The target is a DUF3558 family protein from Catenulispora, possibly just one domain of it.

Target sequence: MRSKHIAMLAIATFLGATACSESGTVKSASPASAGVSSQESIADSAASSSSPAADPSPVVLDPCALVTKDEAQKVVGTPLDDAVKAGEESDSPSCTYTGPTSGPTAQVEVHVGPGAEKYYHLQRDGLQHVLQSAPGIGDEAWTDKDDLTIFVRKGDAWFAIHVVILDDSDKYIPRLRDAAKVAVARA

Starting minibinder: MDIEERAREEAREVLEYFKEQGLIDDFDEEVRRHLKALLTFQFVRYFRDLDELDDEDDREVLEAELAQSLKSAAKKAGLEDFSFEEFLEWIENQ

Structure prediction before any mutation:
């Protein structure tokens, strides 16, 4: 049931959504797999599917250590509450600082790991956003002005810093660059 | 359908889910207003971008970002063990 977002869309939207068939995750052990040795050997080829350290992924950074609360507050210019971590068991751990309920709506999200790289490619390649280079930050850095995000690579490690705010000002982009410079020194 | 209207409806569904988990009180209007604004923003972004994507791998990345945003909102509301899959199952049974 890889189509959970499709089920949610059917509840929330008109029924005109194109049904994506379940692109699978895993094992839909398709019965039509009869006689496909590569299918059986792919499933039984434990070396490619069960290689415990065969994917020497970049070190997954602690996203709350990369950008502190005080630094996130400087980015958005308003007080923020203590961080909330998410995705610690996934390939895209995140740290979110959210404004207090008595103040303006604001968040700073920090994404790390392979999922942060996928996020960068989603914005650049999938959504075809025109990103601006931010030279001098890590090995490469890119700002997305429309989504108030900076993506940074240092070696094999990627991270992203994303601002959620209801203000359409350009002032957040320089602040994201400044925060990313500090963060990348910790990567 | 208007993306903002869809997003407000989904934000309301998430808040109803949080309420059924005992996380927010109807009388805590300040928290409810704050979470509704954040959730609506996240769903506007999700629906806007989803309509532009035709690659299933890209849609999975977008869904994972939404799931993490919902988990962050749930933790702010006091739910430490939010499961996006359980929320989707709850939605289907409403």
């Amino acid at each position: 049931m890889r189509s959970k977002h499709i089920a949610m869309l059917a509840i929330a939207t008109f029924l005109g959504a194109t049904a994506c068939s379940e692109s699978g995750t895993v094992k839909s052990a398709s019965p039509a797999s009869a006689g496909v040795s590569s299918q059986e050997s792919i499933a039984d080829s434990a070396a490619s599917s069960s290689s415990p350290a065969a994917d020497p992924s970049p070190v997954v950074l602690d996203p709350c250590a990369l950008v502190t609360k005080d630094e996130a507050q400087k980015v958005v210019g308003t007080p923020l509450d203590d961080a909330v971590k998410a995705g610690e068991e996934s390939d895209s751990p995140s740290c979110t600082y959210t404004g207090p309920t008595s103040g303006p709506t604001a968040q700073v999200e920090v994404h790390v790991g392979p999922g942060a790289e996928k996020y960068y490619h989603l914005q650049r390649d999938g959504l075809q956003h025109v990103l601006q280079s931010a030279p001098g930050i890590g090995d490469e850095a890119w700002t997305d002005k429309d989504d108030l995000t900076i993506f940074v690579r240092k070696g094999d490690a990627w991270f992203a810093i994303h601002v959620v705010i209801l203000d359409d000002s350009d002032k957040y982009i320089p602040r994201l660059r400044d925060a990313a410079k500090v963060a990348v020194a910790r990567a | 359908m208007d993306i903002e209207e869809r997003a407000r409806e989904e934000a309301r569904e998430v808040l109803e889910y949080f309420k059924e988990q005992g996380l927010i009180d109807d009388f805590d209007e300040e928290v409810r207003r704050h979470l509704k604004a954040l959730l609506t923003f996240q769903f506007v972004r999700y629906f806007r971008d989803l309509d532009e994507l035709d690659d299933e791998d890209d849609r999975e990345v977008l869904e994972a970002e939404l799931a993490q945003s919902l988990k962050s909102a749930a933790k702010k509301a006091g739910l430490e063990d939010f499961s996006f899959e359980e929320f989707l199952e709850w939605i289907e049974n409403q």

All structures and binding effects here are computed, and only experiments could confirm them.

## Mutant 1: D49Y

D49, on the binder's second helix, rests against the target's L127 and lies close to another negative charge, the target's D147. The predicted grip of the D49Y variant tightens, and it becomes the incumbent.

The tyrosine reaches target L127, H129 and D147, hydrogen bonding to the last, so a likely repulsion gives way to a favorable contact. The pose also shifts: binder E52 meets L127, and binder R45 trades its hydrogen bond to target H162 for a salt bridge with D147.

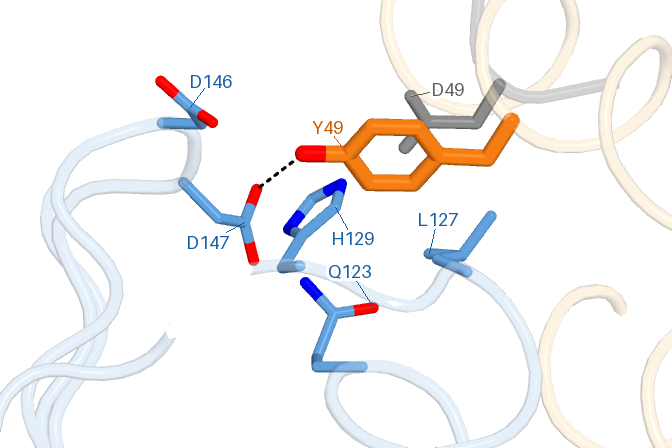
D49Y near target L127, H129 and D147, with the old side chain gray, the new one orange and target residues blue. Only one of the repeated predictions is pictured each time, with dashes for its possible hydrogen bonds; the text follows the consensus of the predictions, so the two can differ.

## Mutant 2: D58P

Binder D58, early in the third helix, leans on target L122. The D58P variant is predicted to bind far less tightly than the incumbent.

No reliable complex emerges, so there are no new contacts to read. Proline lacks a backbone amide hydrogen and may distort this part of the helix.

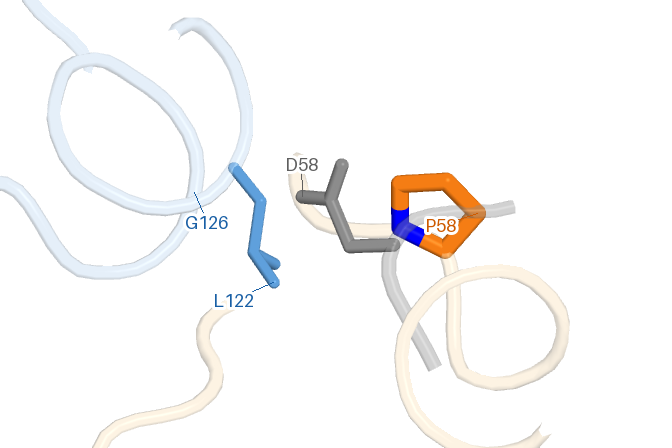
D58P laid onto the earlier design's pose, beside target L122 and G126.

## Mutant 3: L38G

L38, in the binder's second helix, lies against target T105 and Q107. With L38G, computed binding goes down sharply.

Glycine makes no lasting contact, and in the shifted pose binder Q68 loses its hydrogen bond to the backbone of target S92. Removing the leucine probably leaves a gap, and glycine may also weaken the helix.

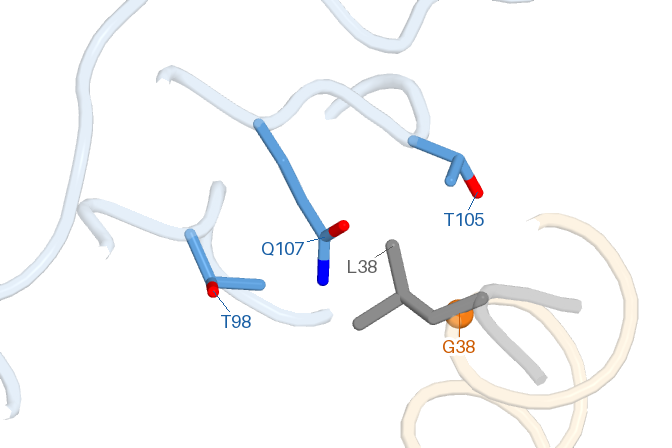
L38G opposite target T98, T105 and Q107.

## Mutant 4: D54Y

D54 sits in the loop between the binder's second and third helices, without a stable target contact. The D54Y form is expected to grip the target much less tightly.

The complex cannot be placed with confidence, and contacts offer no explanation. The aspartate may help shape the loop, or the ring may be too bulky here.

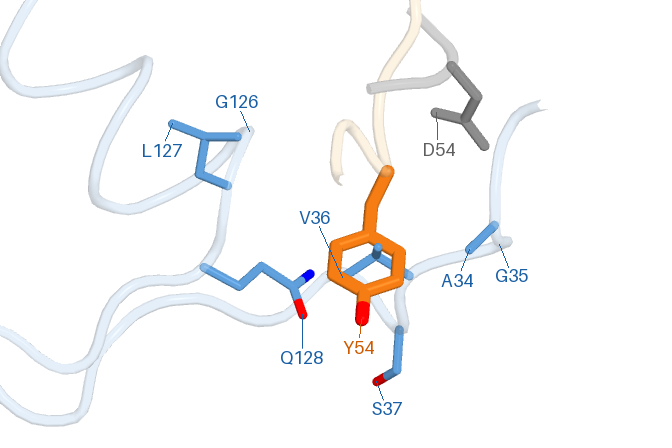
D54Y laid onto the earlier design's pose, near target G126, L127 and Q128.

## Mutant 5: Y49S

The incumbent's Y49 touches target L127 and H129 and hydrogen bonds to D147. Set against the incumbent, the Y49S variant binds far more weakly in the prediction.

Serine keeps only L127. New contacts with target I6 and A10 in the shifted pose do not compensate. Since serine is also neutral, tyrosine's advantage over aspartate probably involves its reach and hydrogen bond as well as the removal of charge.

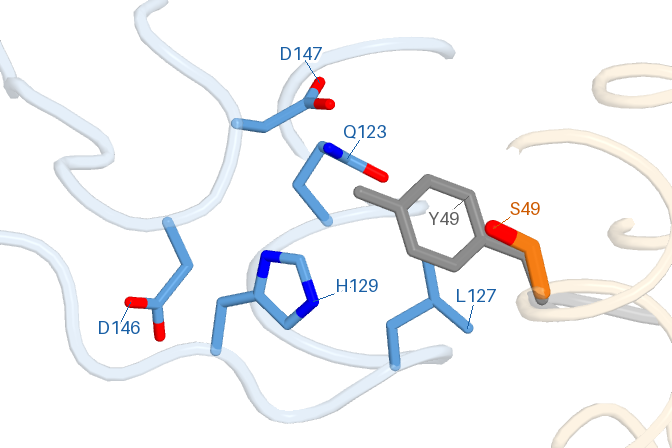
Y49S facing target L127, H129 and D147.

## Mutant 6: E60S

E60, on the binder's third helix, only grazes target S3 and I6. For the E60S variant, predicted binding persists about unchanged, and the mutation is not kept.

Serine has no consistent partner, while binder M1 and E10 settle against target H5 and I6. The glutamate's glancing contacts seem dispensable.

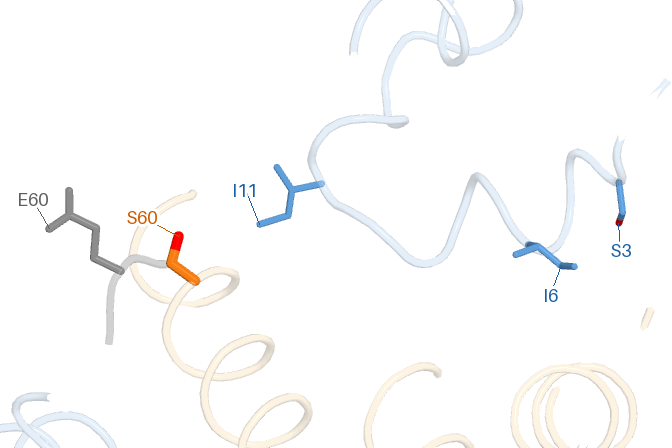
E60S near target S3, I6 and I11.

## Mutant 7: R45T

From the binder's second helix, R45 hydrogen bonds to target Y119 and forms a salt bridge with D147. The modelled grip of the R45T variant loosens greatly.

Threonine holds on to neither partner. It is short and uncharged, so this site probably depends on arginine's length and positive tip.

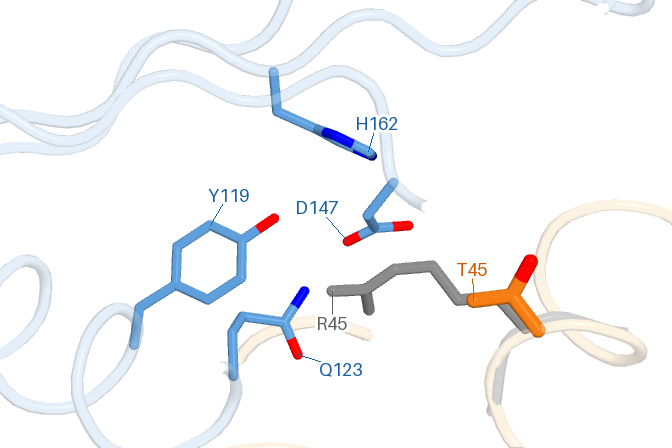
R45T among target Y119, Q123, D147 and H162.

## Mutant 8: E60W

Binder E60, still brushing target S3 and I6, now becomes tryptophan. The E60W variant is predicted to bind much less tightly than the incumbent.

The prediction gives no trustworthy arrangement to inspect. Since serine is tolerated, losing the glutamate is an unlikely cause, and the large ring is the better suspect.

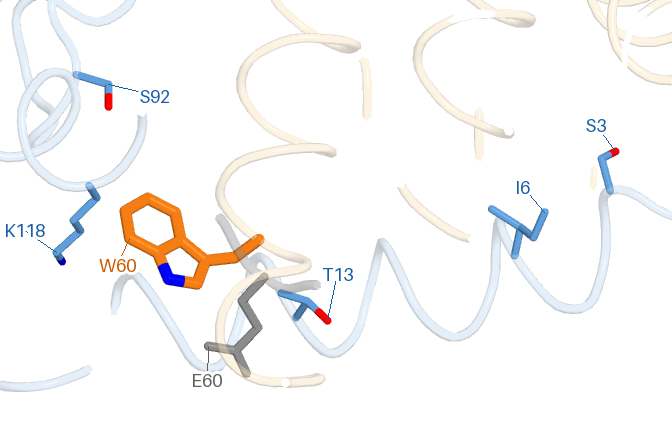
E60W with target S3, I6, T13, S92 and K118.

## Mutant 9: E65K

E65, on the binder's third helix, rests against target Y119. With E65K, computed binding stays roughly put, and the incumbent stands.

Lysine keeps Y119, forms a salt bridge with target E109 and hydrogen bonds to target H111, as does binder Q68. These contacts look attractive yet bring no clear gain, perhaps because stripping water from the polar groups costs as much as pairing them returns.

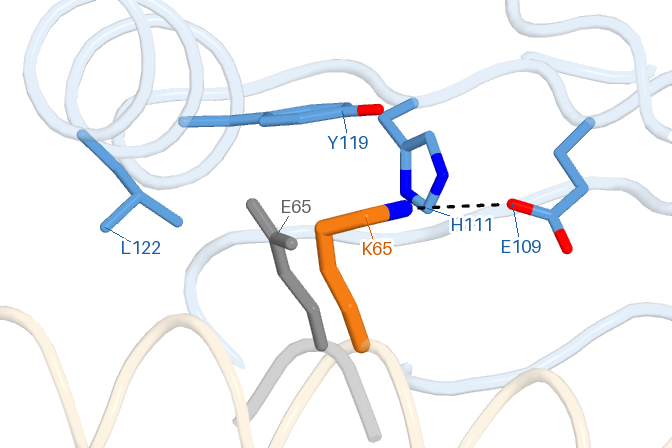
E65K beside target E109, H111 and Y119.

## Mutant 10: F41L

F41, on the binder's second helix, covers target V164 and L166. The F41L form is predicted to grip more tightly and takes over as incumbent, with Y49 retained.

Leucine keeps both partners and adds target I165, while the shifted pose brings binder L38 against target T98. The smaller, branched side chain probably fits this hydrophobic patch better than a flat ring, letting the helix settle.

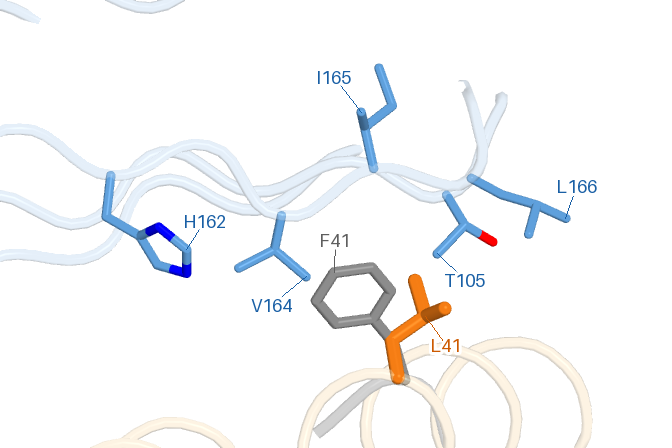
F41L against target V164, I165 and L166.

## Mutant 11: K76Y

K76, late in the binder's third helix, forms a salt bridge with target D81 and touches T98. Compared with the incumbent, the K76Y variant is computed to bind far tighter, so Y76 is carried forward with Y49 and L41.

Tyrosine hydrogen bonds to D81 and lays its ring against target D81, V84 and T98. Binder Q68 also packs closer to target S94. Keeping a polar link while covering more surface is probably worth more than the original charge pair.

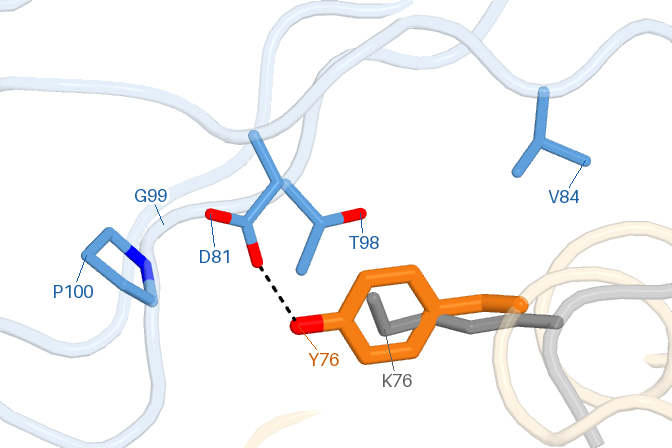
K76Y beside target D81, V84 and T98.

## Mutant 12: E92S

E92, on the binder's fourth helix, makes only faint contact with target A10. For the E92S variant, modelled binding stays about the same, and the incumbent remains.

Serine skims target A7 instead. Neither side chain appears to contribute much at this edge.

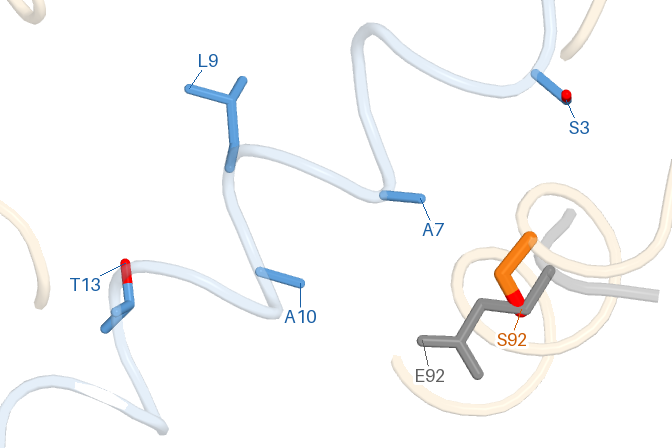
E92S near target A7 and A10.

## Mutant 13: R59A

R59, on the binder's third helix, has no regular partner on the target. The predicted grip of the R59A variant neither tightens nor loosens appreciably, so arginine stays.

Alanine makes no lasting contact either. It suits helices well, which may be why trimming this side chain costs so little.

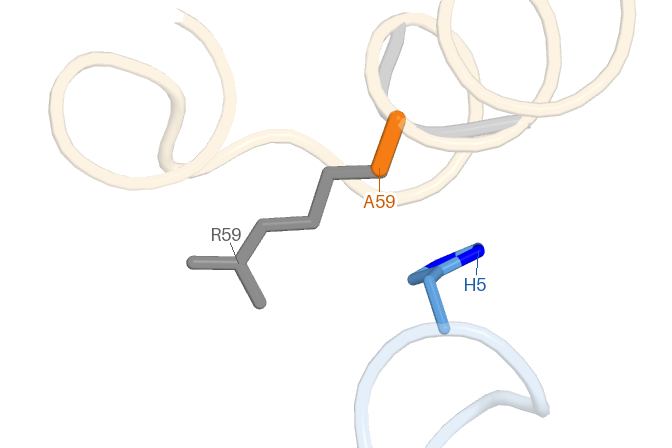
R59A near target H5, with the old binder laid onto the new pose.

## Mutant 14: L53D

L53, in the loop after the binder's second helix, nestles against target L122, G126 and L127. The L53D variant is expected to bind far less tightly than the incumbent.

Aspartate keeps G126 and L127 but loses L122. Binder E52 and Q68 also slip off target L127 and A86, respectively, although binder R45 gains contact with target H162. Putting a charge against this greasy patch is the likely cost.

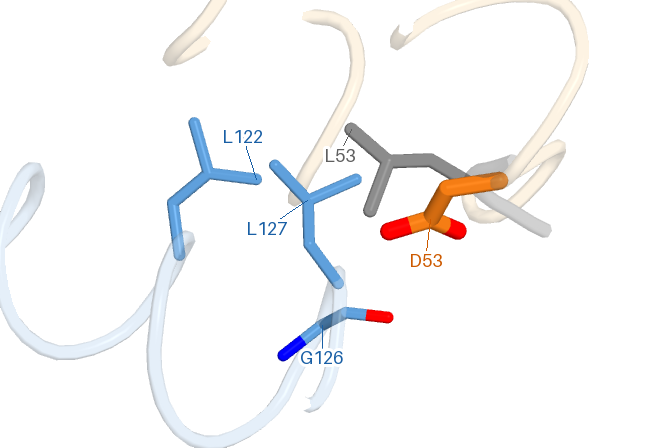
L53D against target L122, G126 and L127.

## Mutant 15: E10Y

E10, on the binder's first helix, makes no sustained contact with the target. With E10Y, predicted binding holds about level, and the mutation is left behind.

The ring only grazes target M8 and A12, apparently too lightly to matter.

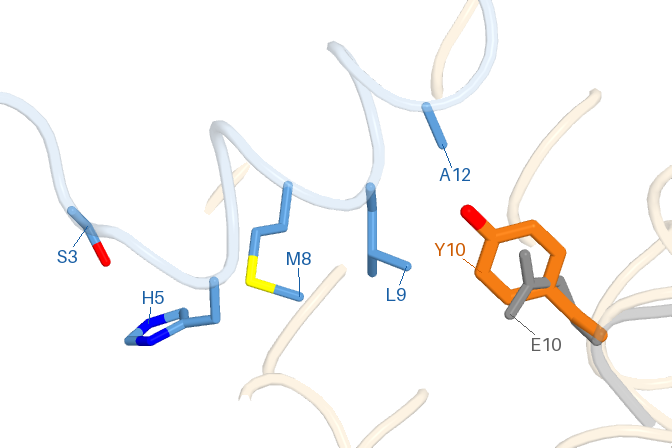
E10Y near target M8 and A12.

## Mutant 16: E56P

E56, at the start of the binder's third helix, has no stable target partner. The E56P form is computed to grip about as tightly as the incumbent and is not adopted.

Proline also stays clear of the target. Helices often accept it at their very start, which may explain the contrast with D58P, further in and at the interface.

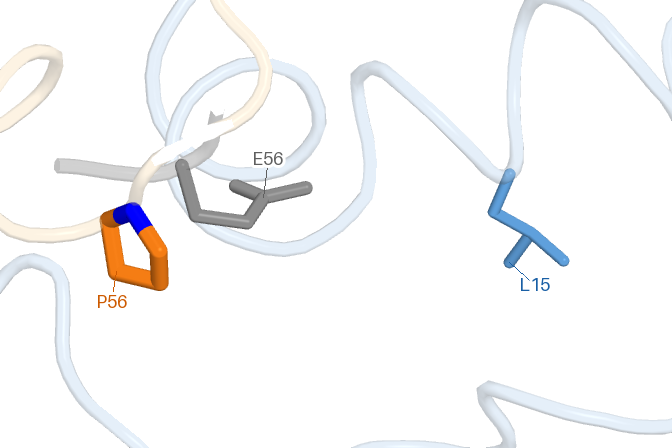
E56P with target L15.

## What the target wants

The best design is D49Y+F41L+K76Y, predicted to bind far better than the start, with a confidently modelled interface.

Final sequence: MDIEERAREEAREVLEYFKEQGLIDDFDEEVRRHLKALLTLQFVRYFRYLDELDDEDDREVLEAELAQSLKSAAKYAGLEDFSFEEFLEWIENQ

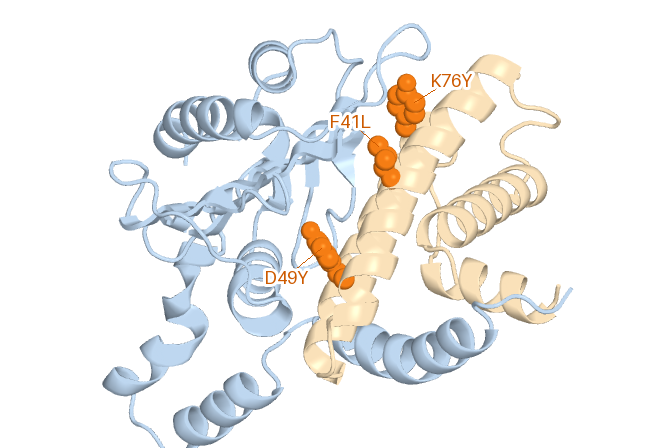
The final complex, with the target pale blue, the binder pale orange and the side chains that differ from the start as orange spheres.

The predictions favor an interface carried by the binder's second and third helices and the loop between them. They favor leucine at three binder positions: 38 against target T98, T105 and Q107, 41 against V164 through L166, and 53 against L122 and L127. Near the target's aspartates, they favor long side chains with polar tips: binder R45 and Y49 at D147, and Y76 at D81, where the ring also covers V84 and T98. Binder H34, Q42, Q68 and S72 supply further modelled hydrogen bonds, though none is tested by mutation.

The predictions disfavor shrinking binder positions 38, 45 or 49, a negative charge at 49 or 53, proline at 58, and large rings at 54 or 60. Extra polar contacts from position 65 and glancing ones with the target's N-terminal segment bring no clear predicted gain.